Q: What surface of the target does the binder cover?

A: The target is a DUF370 domain-containing protein, and the binder, a nanobody, covers a patch of largely hydrophobic strands and the helices beside them, bordered by charged side chains. All structures and effects on binding here are computed, and none is measured.

Q: The target sequence is: MSRSRELISLGPESLVLRERIVAIVKPDTIPIQRLIRRYDGEGQLIDLTGGGKARAAVITDAGFIILSPLRPKTIAARFLEAGDGMEKEEEK

The starting nanobody is: QVQLQESGGGLVQAGGSLRLSCAASGNISNILFMGWYRQAPGKEREFVAGIFIRGVPLYADSVKGRFTISRDNAKNTVYLQMNSLKPEDTAVYYCAVERLPGEILTDLEQYWGQGTQVTVSS

Computed backbone of the complex, before any changes:
Amino acid sequence: MSRSRELISLGPESLVLRERIVAIVKPDTIPIQRLIRRYDGEGQLIDLTGGGKARAAVITDAGFIILSPLRPKTIAARFLEAGDGMEKEEEK
Amino acid sequence: QVQLQESGGGLVQAGGSLRLSCAASGNISNILFMGWYRQAPGKEREFVAGIFIRGVPLYADSVKGRFTISRDNAKNTVYLQMNSLKPEDTAVYYCAVERLPGEILTDLEQYWGQGTQVTVSS
Repeated sequence: MSRSRELISLGPESLVLRERIVAIVKPDTIPIQRLIRRYDGEGQLIDLTGGGKARAAVITDAGFIILSPLRPKTIAARFLEAGDGMEKEEEK
Repeated sequence: QVQLQESGGGLVQAGGSLRLSCAASGNISNILFMGWYRQAPGKEREFVAGIFIRGVPLYADSVKGRFTISRDNAKNTVYLQMNSLKPEDTAVYYCAVERLPGEILTDLEQYWGQGTQVTVSS
């Protein structure tokens, strides 16, 4: 079964499988900030910002949260495009 | 629009227990977080506990080990079991929900219940 093979870029040289993504949010509410701290404390935070400003928190079903320097809408657009990855076969 | 119905508050002696419930209805798709805040007279509202999507619980330091959050997904209801209650737990407890109103995107909407009074006497 070949579903879930599509990869989504979360920053330079950083990819995640589309099927693993549960939510793409700004890290700006108290529950999200507390969730990030918990995952960080449990070694389950992947920080793609290099310690800089995280514009998005990508919540996965694989037990990790990924902090990205990309804006949530940028990642969401890639998520939707990956879901339609078969849309333009005739362009090849 | 999400409607939240809290119940289970009341008066209890210190050391006692209460169980709060919050049932969500209306447009309940894509709820990411359900939980509880509290506000004592003259103080700011503060986070107490909640349960995140896929069952991840979150607790304020002041309630860890005494309070337990749980969720019944079939009923869209969150429960707060409060044990070993102290007078400083006295507050109005507010149910809160954060929801993604569309796809998996970005701007969470917050919804609040009316609050339920918890009073812990010495």

With each chain numbered sequentially, without an antibody numbering scheme, what does the candidate L100D+L105Y do?

A: It ranks worse than the parent sequence, meaning the best design so far. Both leucines sit in the binder's CDR3, where Leu100 grazes target Ala23 and Val25, and Leu105 grazes target Ile24 and Ala76. The candidate has no reliable pose, so its contacts are unknown. A charge beside nonpolar residues or a bulky ring could each be responsible.

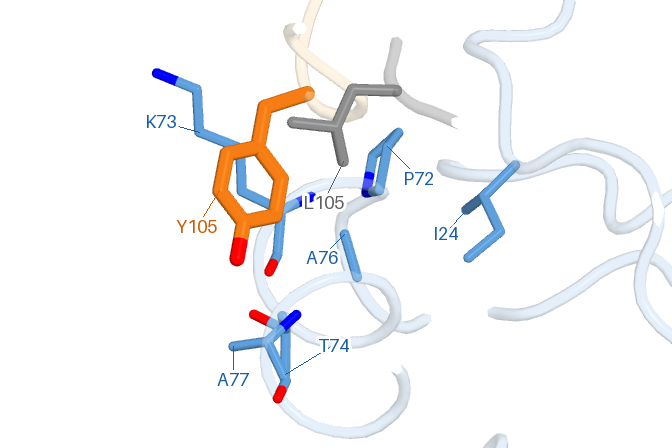
L105Y is overlaid on the parent pose near target Ile24 and Ala76, with the old side chain gray, the new one orange and target residues blue. In every panel, a dashed line is a polar contact in that particular model; the text follows the consensus of the predictions, so the two can differ.

Q: What about I53F+E98R?

A: Predicted affinity is far lower. Binder Ile53, in CDR2, only brushes target Val22, but Glu98, in CDR3, hydrogen-bonds to target Thr29 and lies against Thr29 and Pro31. No dependable pose emerges. Arginine is longer and oppositely charged, so it may forfeit that bond, though the phenylalanine could contribute too.

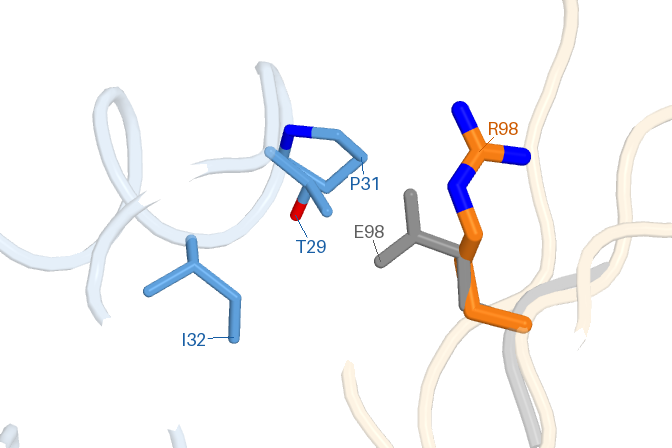
E98R is laid onto the parent pose beside target Thr29, Pro31 and Ile32.

Q: How does V56F+L58V fare?

A: It is predicted to destabilize the complex greatly. These CDR2 residues rest on a target helix, Val56 against Leu35 and Arg38, and Leu58 against Pro31, Arg34 and Leu35. Enlarging one while shortening the other may spoil their joint fit, but the candidate's placement is too uncertain to tell.

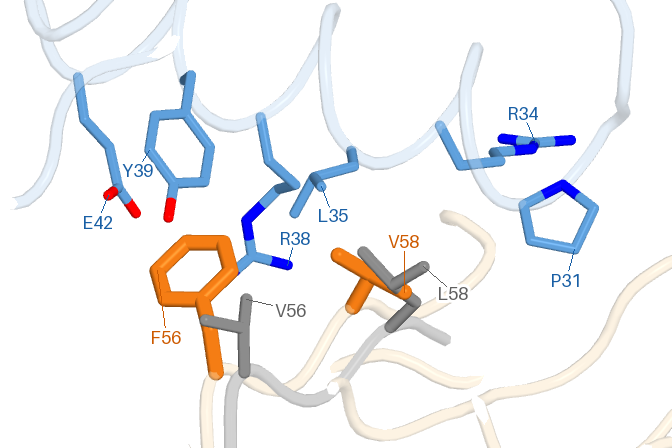
V56F+L58V is shown with target Pro31, Arg34, Leu35 and Arg38.

Q: And F52Y+E98S?

A: This candidate ranks far worse. In CDR2, binder Phe52 nestles among target Ile32, Leu35 and Ile59, a greasy setting that offers little to a tyrosine hydroxyl. Serine at binder position 98 may be too short to reach target Thr29. Both are inferences, since no trustworthy pose results.

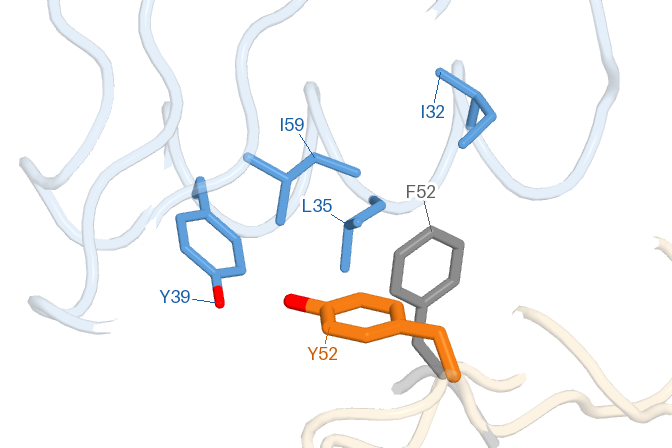
F52Y is superimposed on the parent pose among target Ile32, Leu35 and Ile59.

Q: What happens with F33L+L58F?

A: Predicted affinity is much lower, and the binder finds no settled position. Its CDR1 residue Phe33 lies against target Pro31, and aromatic rings often stack well on proline. Leucine gives up that flat face, while a ring at binder position 58 might crowd the helix around target Arg34 and Leu35.

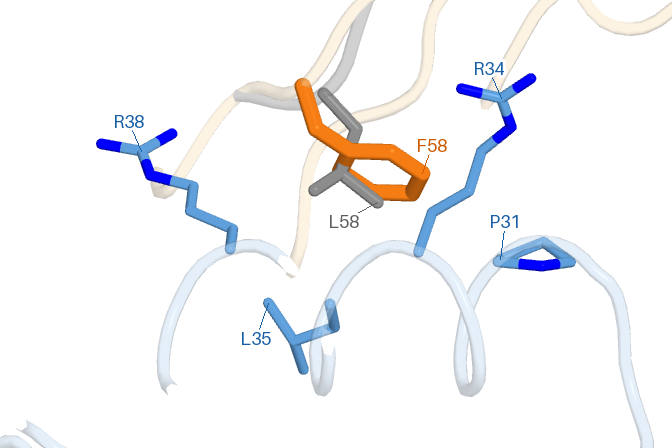
L58F is placed on the parent pose near target Pro31, Arg34 and Leu35.

Q: What is the effect of T106V+D107S in CDR3?

A: It is predicted to destabilize the complex. In the parent sequence, Thr106 presses against target Pro72 and Lys73, and Asp107 forms a salt bridge with target Lys26. Neither replacement keeps a steady contact. Valine is about the size of threonine, so the lost charge pairing is a plausible cause, though the edits are not separated.

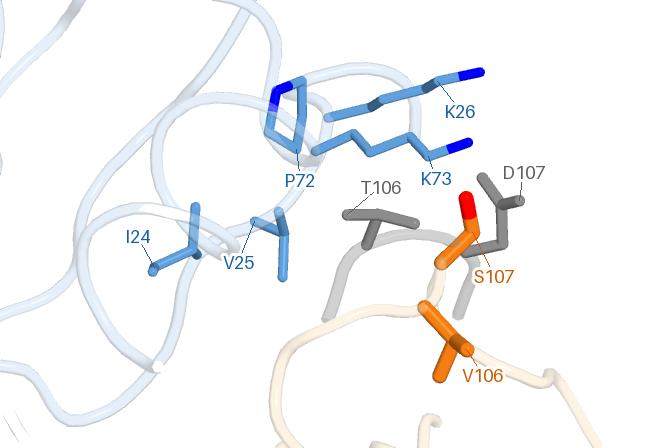
T106V+D107S appears with target Lys26, Pro72 and Lys73.

Q: How about E103L+T106I?

A: It ranks much worse. Binder Glu103, in CDR3, has only a glancing contact with target Leu80, while Thr106 meets target Pro72 and Lys73. Both edits make the loop more hydrophobic, yet no credible pose remains. The old contacts do not explain so large a drop.

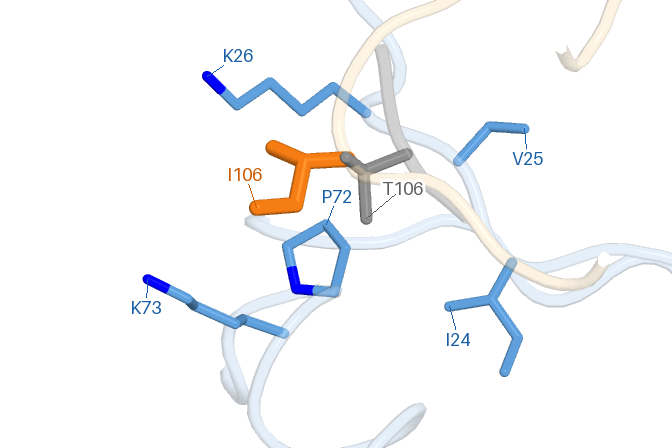
T106I is seen near target Ile24, Pro72 and Lys73.

Q: What does P57F+E98T give?

A: Far lower predicted affinity, without a reliable pose. Binder Pro57, in CDR2, hydrogen-bonds to target Arg38 through its backbone, which another residue could also do. The contact of Glu98 with target Thr29 and Pro31 may be harder to replace with a short threonine.

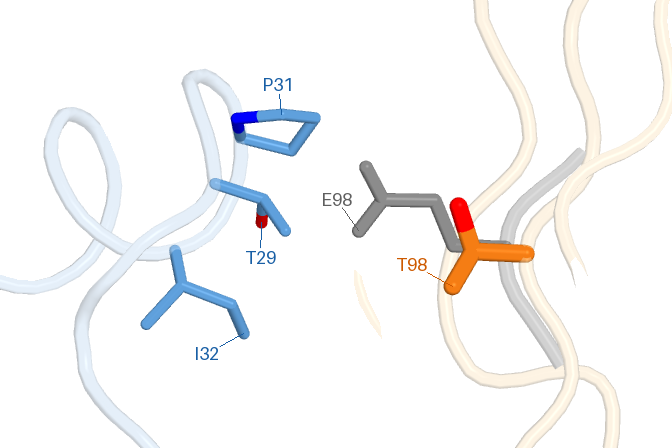
E98T is overlaid on the parent pose next to target Thr29 and Pro31.

Q: And E98L+D107S?

A: The pair is predicted to destabilize the complex severely. Leucine cannot make the side-chain hydrogen bond of binder Glu98 to target Thr29, and serine cannot make the salt bridge of Asp107 to target Lys26. Removing both polar links may be why the binder cannot be placed with confidence.

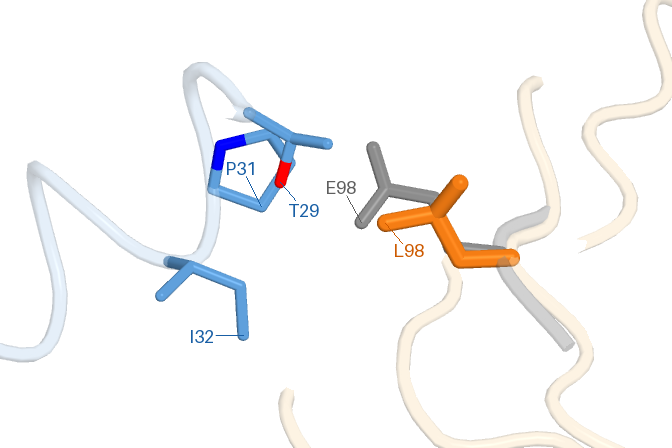
E98L is laid onto the parent pose by target Thr29, Pro31 and Ile32.

Q: Where does L32P+F52L rank?

A: Far worse than the parent sequence. Binder Leu32, in CDR1, and Phe52 both touch target Ile59, and Phe52 also reaches target Ile32 and Leu35. Proline restricts the backbone and leucine offers less surface than phenylalanine, so this hydrophobic cluster may loosen. There is no firm pose to confirm it.

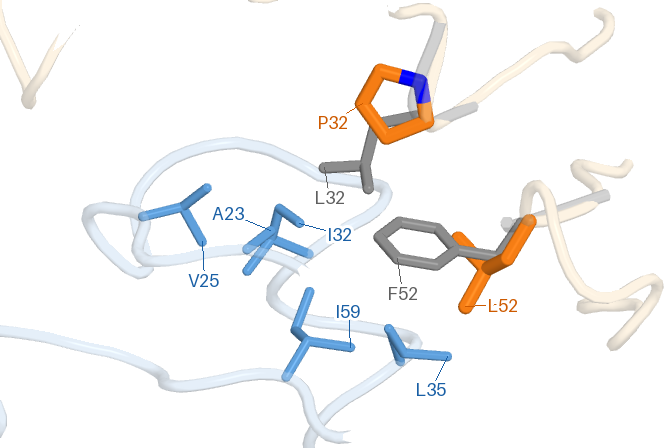
L32P+F52L is superimposed on the parent pose with target Ile32, Leu35 and Ile59.

Q: What comes of I53R+L108Y?

A: Predicted affinity is sharply lower. Binder Leu108, in CDR3, fits against target Val25 and Ile32, where tyrosine may be too large or too polar. Arginine at binder position 53 would also bring a charge near target Val22. With the pose unresolved, either edit could be the cause.

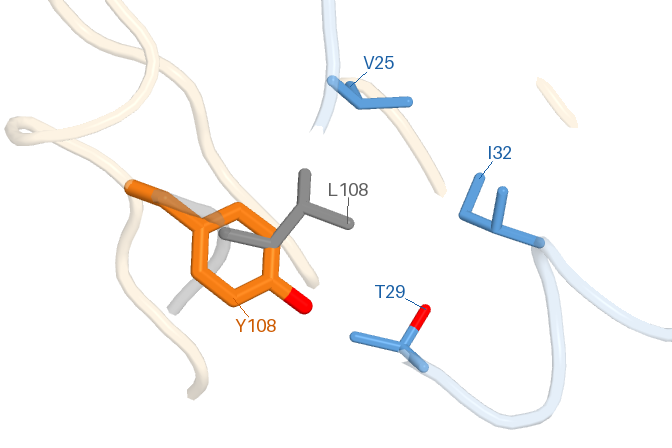
L108Y is shown beside target Val25, Thr29 and Ile32.

Q: What about T106P+D107G?

A: It is predicted to destabilize the complex heavily, leaving no convincing pose. The edits replace the binder residues that meet target Pro72, Lys73 and Lys26. Glycine has no charge to pair with Lys26, and a rigid proline next to a flexible glycine could also reshape CDR3.

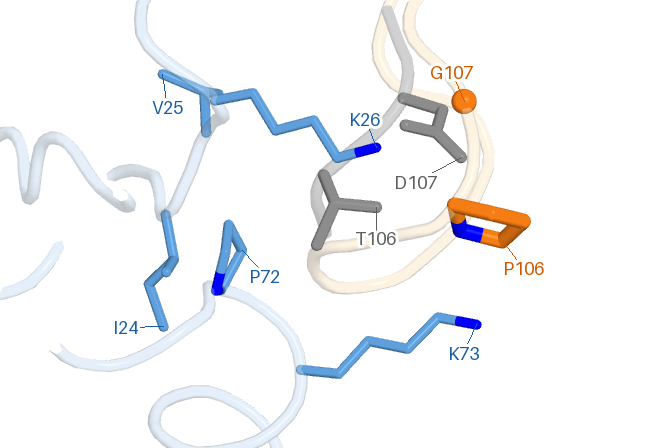
T106P+D107G is placed on the parent pose near target Lys26, Pro72 and Lys73.

Q: How does I104G+T106V compare?

A: It ranks about the same, and the parent sequence stays. Binder Ile104 contacts target Ile21, Ile24 and Phe79, with a backbone-to-backbone hydrogen bond to Ile24. Glycine loses that bond and merely skims the area. However, binder Val106 now rests on target Ile24, Pro72 and Ala76, binder Leu105 gains target Ile21 and Ala23, and binder Leu32 gains Ala23. These contacts may offset the loss. Valine being tolerated here also casts suspicion on D107S in their earlier pairing.

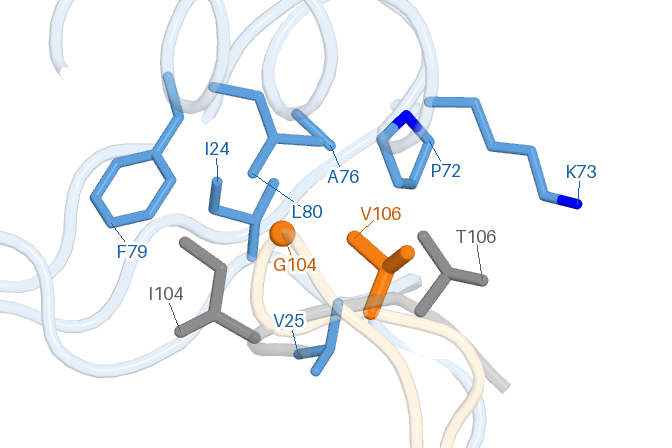
I104G+T106V appears with target Ile24, Pro72, Ala76 and Phe79.

Q: What does R54L+L58D do in CDR2?

A: Predicted affinity is higher, and this candidate becomes the parent sequence. Binder Leu54 keeps the contact that arginine had with target Asp61 and adds target Val22. Binder Asp58 gives up the leucine's contacts with target Pro31 and Leu35 but forms a salt bridge with Arg34. A nonpolar group beside valine and an acid beside arginine both make chemical sense, and neither can be credited alone.

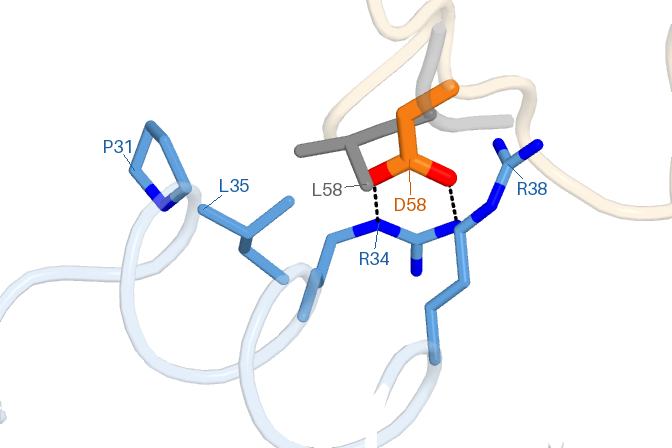
L58D is seen with target Pro31, Arg34, Leu35 and Arg38.

Q: From that parent sequence, what about F52G+E103L?

A: It ranks far worse, with no dependable pose. Binder Phe52 now lies on target Pro31 and Leu35, and glycine removes the whole ring, probably leaving a gap. Binder Glu103 only grazes target Leu80, but E103L also belongs to an earlier steep drop, so it may share the blame.

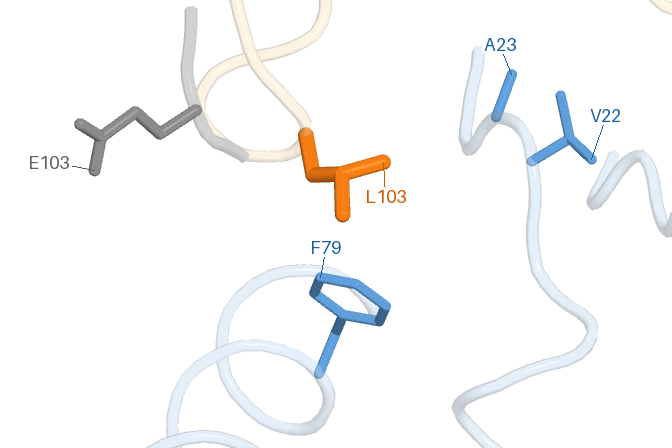
E103L is overlaid on the parent pose near target Val22, Ala23 and Phe79.

Q: And P57L+D58G?

A: Predicted affinity is much lower. Glycine removes the salt bridge from binder Asp58 to target Arg34. It may also loosen the stretch of backbone where binder residue 57 hydrogen-bonds to target Arg38, although the new arrangement cannot be modelled reliably.

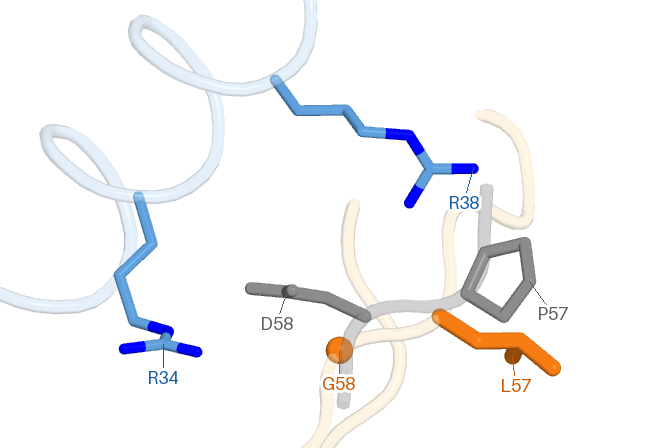
P57L+D58G is shown with target Arg34 and Arg38.

Q: How does I53V+P57F turn out?

A: It is predicted to stabilize the complex, and both edits are carried into the parent sequence. Binder Val53 still brushes target Val22 and now also Ile59. Binder Phe57 preserves the backbone hydrogen bond to target Arg38, while Asp58 packs less against Arg34 but retains its salt bridge. These small shifts do not clearly explain the gain. Since Phe57 is acceptable here, E98T looks the likelier culprit in their earlier pairing, though the parent sequences differ.

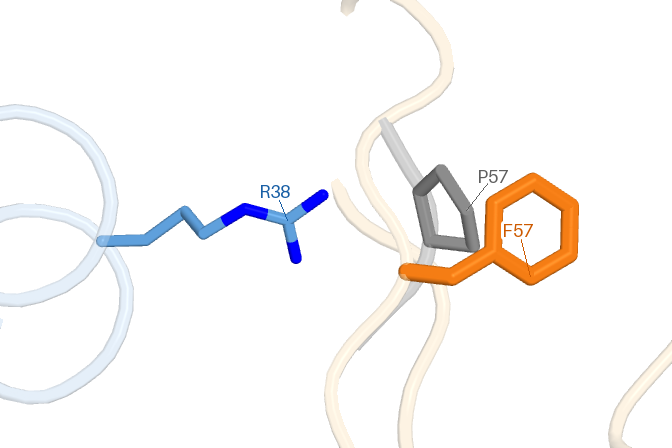
P57F appears beside target Arg38.

Q: What is the result of L105D+T106Y?

A: It ranks worse. Binder Tyr106 extends the threonine's contact with target Pro72 to Lys26 and Lys73, adding a backbone-to-backbone hydrogen bond with Lys26, and binder Leu100 gains target Val25. Binder Asp105 grazes target Ile24, as the leucine does. The cost of a charge beside that hydrophobic residue may outweigh the additions, so more contact need not mean a better prediction.

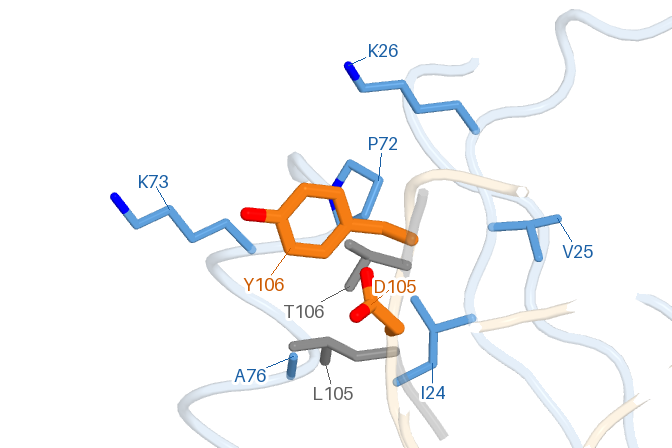
L105D+T106Y is seen with target Ile24, Lys26, Pro72 and Lys73.

Q: And E103P+I104G?

A: Predicted affinity is essentially unchanged, so the edits are not kept. In this parent sequence, neither binder residue holds a steady target contact. Pro103 lightly touches target Leu80, Gly104 skims target Ala76 and Leu80, and binder Leu100 gains target Val25. This part of CDR3 appears to contribute little directly.

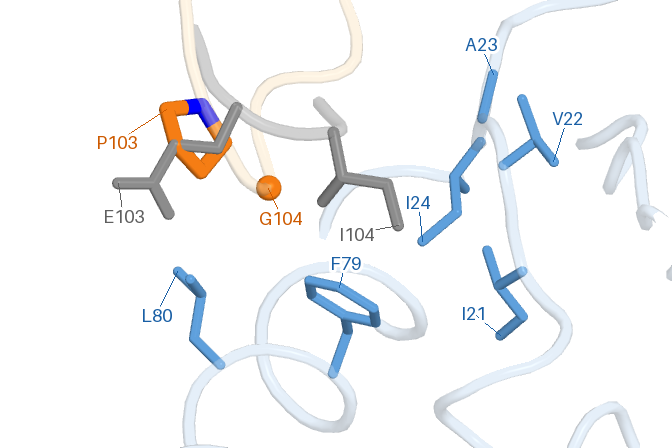
E103P+I104G is shown near target Ile24, Phe79 and Leu80.

Q: Which design is best overall?

A: The one carrying I53V+R54L+P57F+L58D, all in CDR2. It ranks far better than the starting nanobody, and its interface is predicted with moderate confidence.

Its sequence is: QVQLQESGGGLVQAGGSLRLSCAASGNISNILFMGWYRQAPGKEREFVAGIFVLGVFDYADSVKGRFTISRDNAKNTVYLQMNSLKPEDTAVYYCAVERLPGEILTDLEQYWGQGTQVTVSS

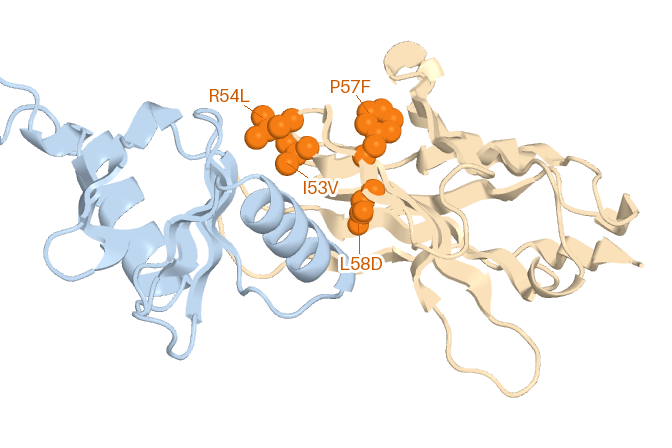
The whole final complex shows the target in pale blue, the binder in pale orange and the side chains that differ from the start as orange spheres.

Q: What does this target want from a binder?

A: The predictions favor hydrophobic coverage of the target's surface from Ile30 to Leu35, with matched polar partners around it. Binder Phe33, Tyr37, Phe47 and Phe52 supply rings against target Ile30, Pro31 and Leu35. Aliphatic side chains cover the rest: binder Leu108 on target Val25 and Ile32, Val56 on Leu35, Leu54 on Val22, and Leu32 and Leu100 on Ala23.

Among polar contacts, they favor glutamate at binder position 98 for target Thr29, aspartate at 58 for target Arg34, and backbone hydrogen bonds from binder positions 57 and 59 to target Arg38 and Arg34. Binder Asp107 also seems worth keeping, although its salt bridge to target Lys26 is not seen in the final model. Binder position 104 tolerates glycine, and 106, against target Pro72, can take threonine or valine.

They disfavor replacing binder Phe52 or Glu98, putting tyrosine at 108, and placing charges against the target's hydrophobic strands. Because every candidate pairs edits, these preferences for single positions remain inferences.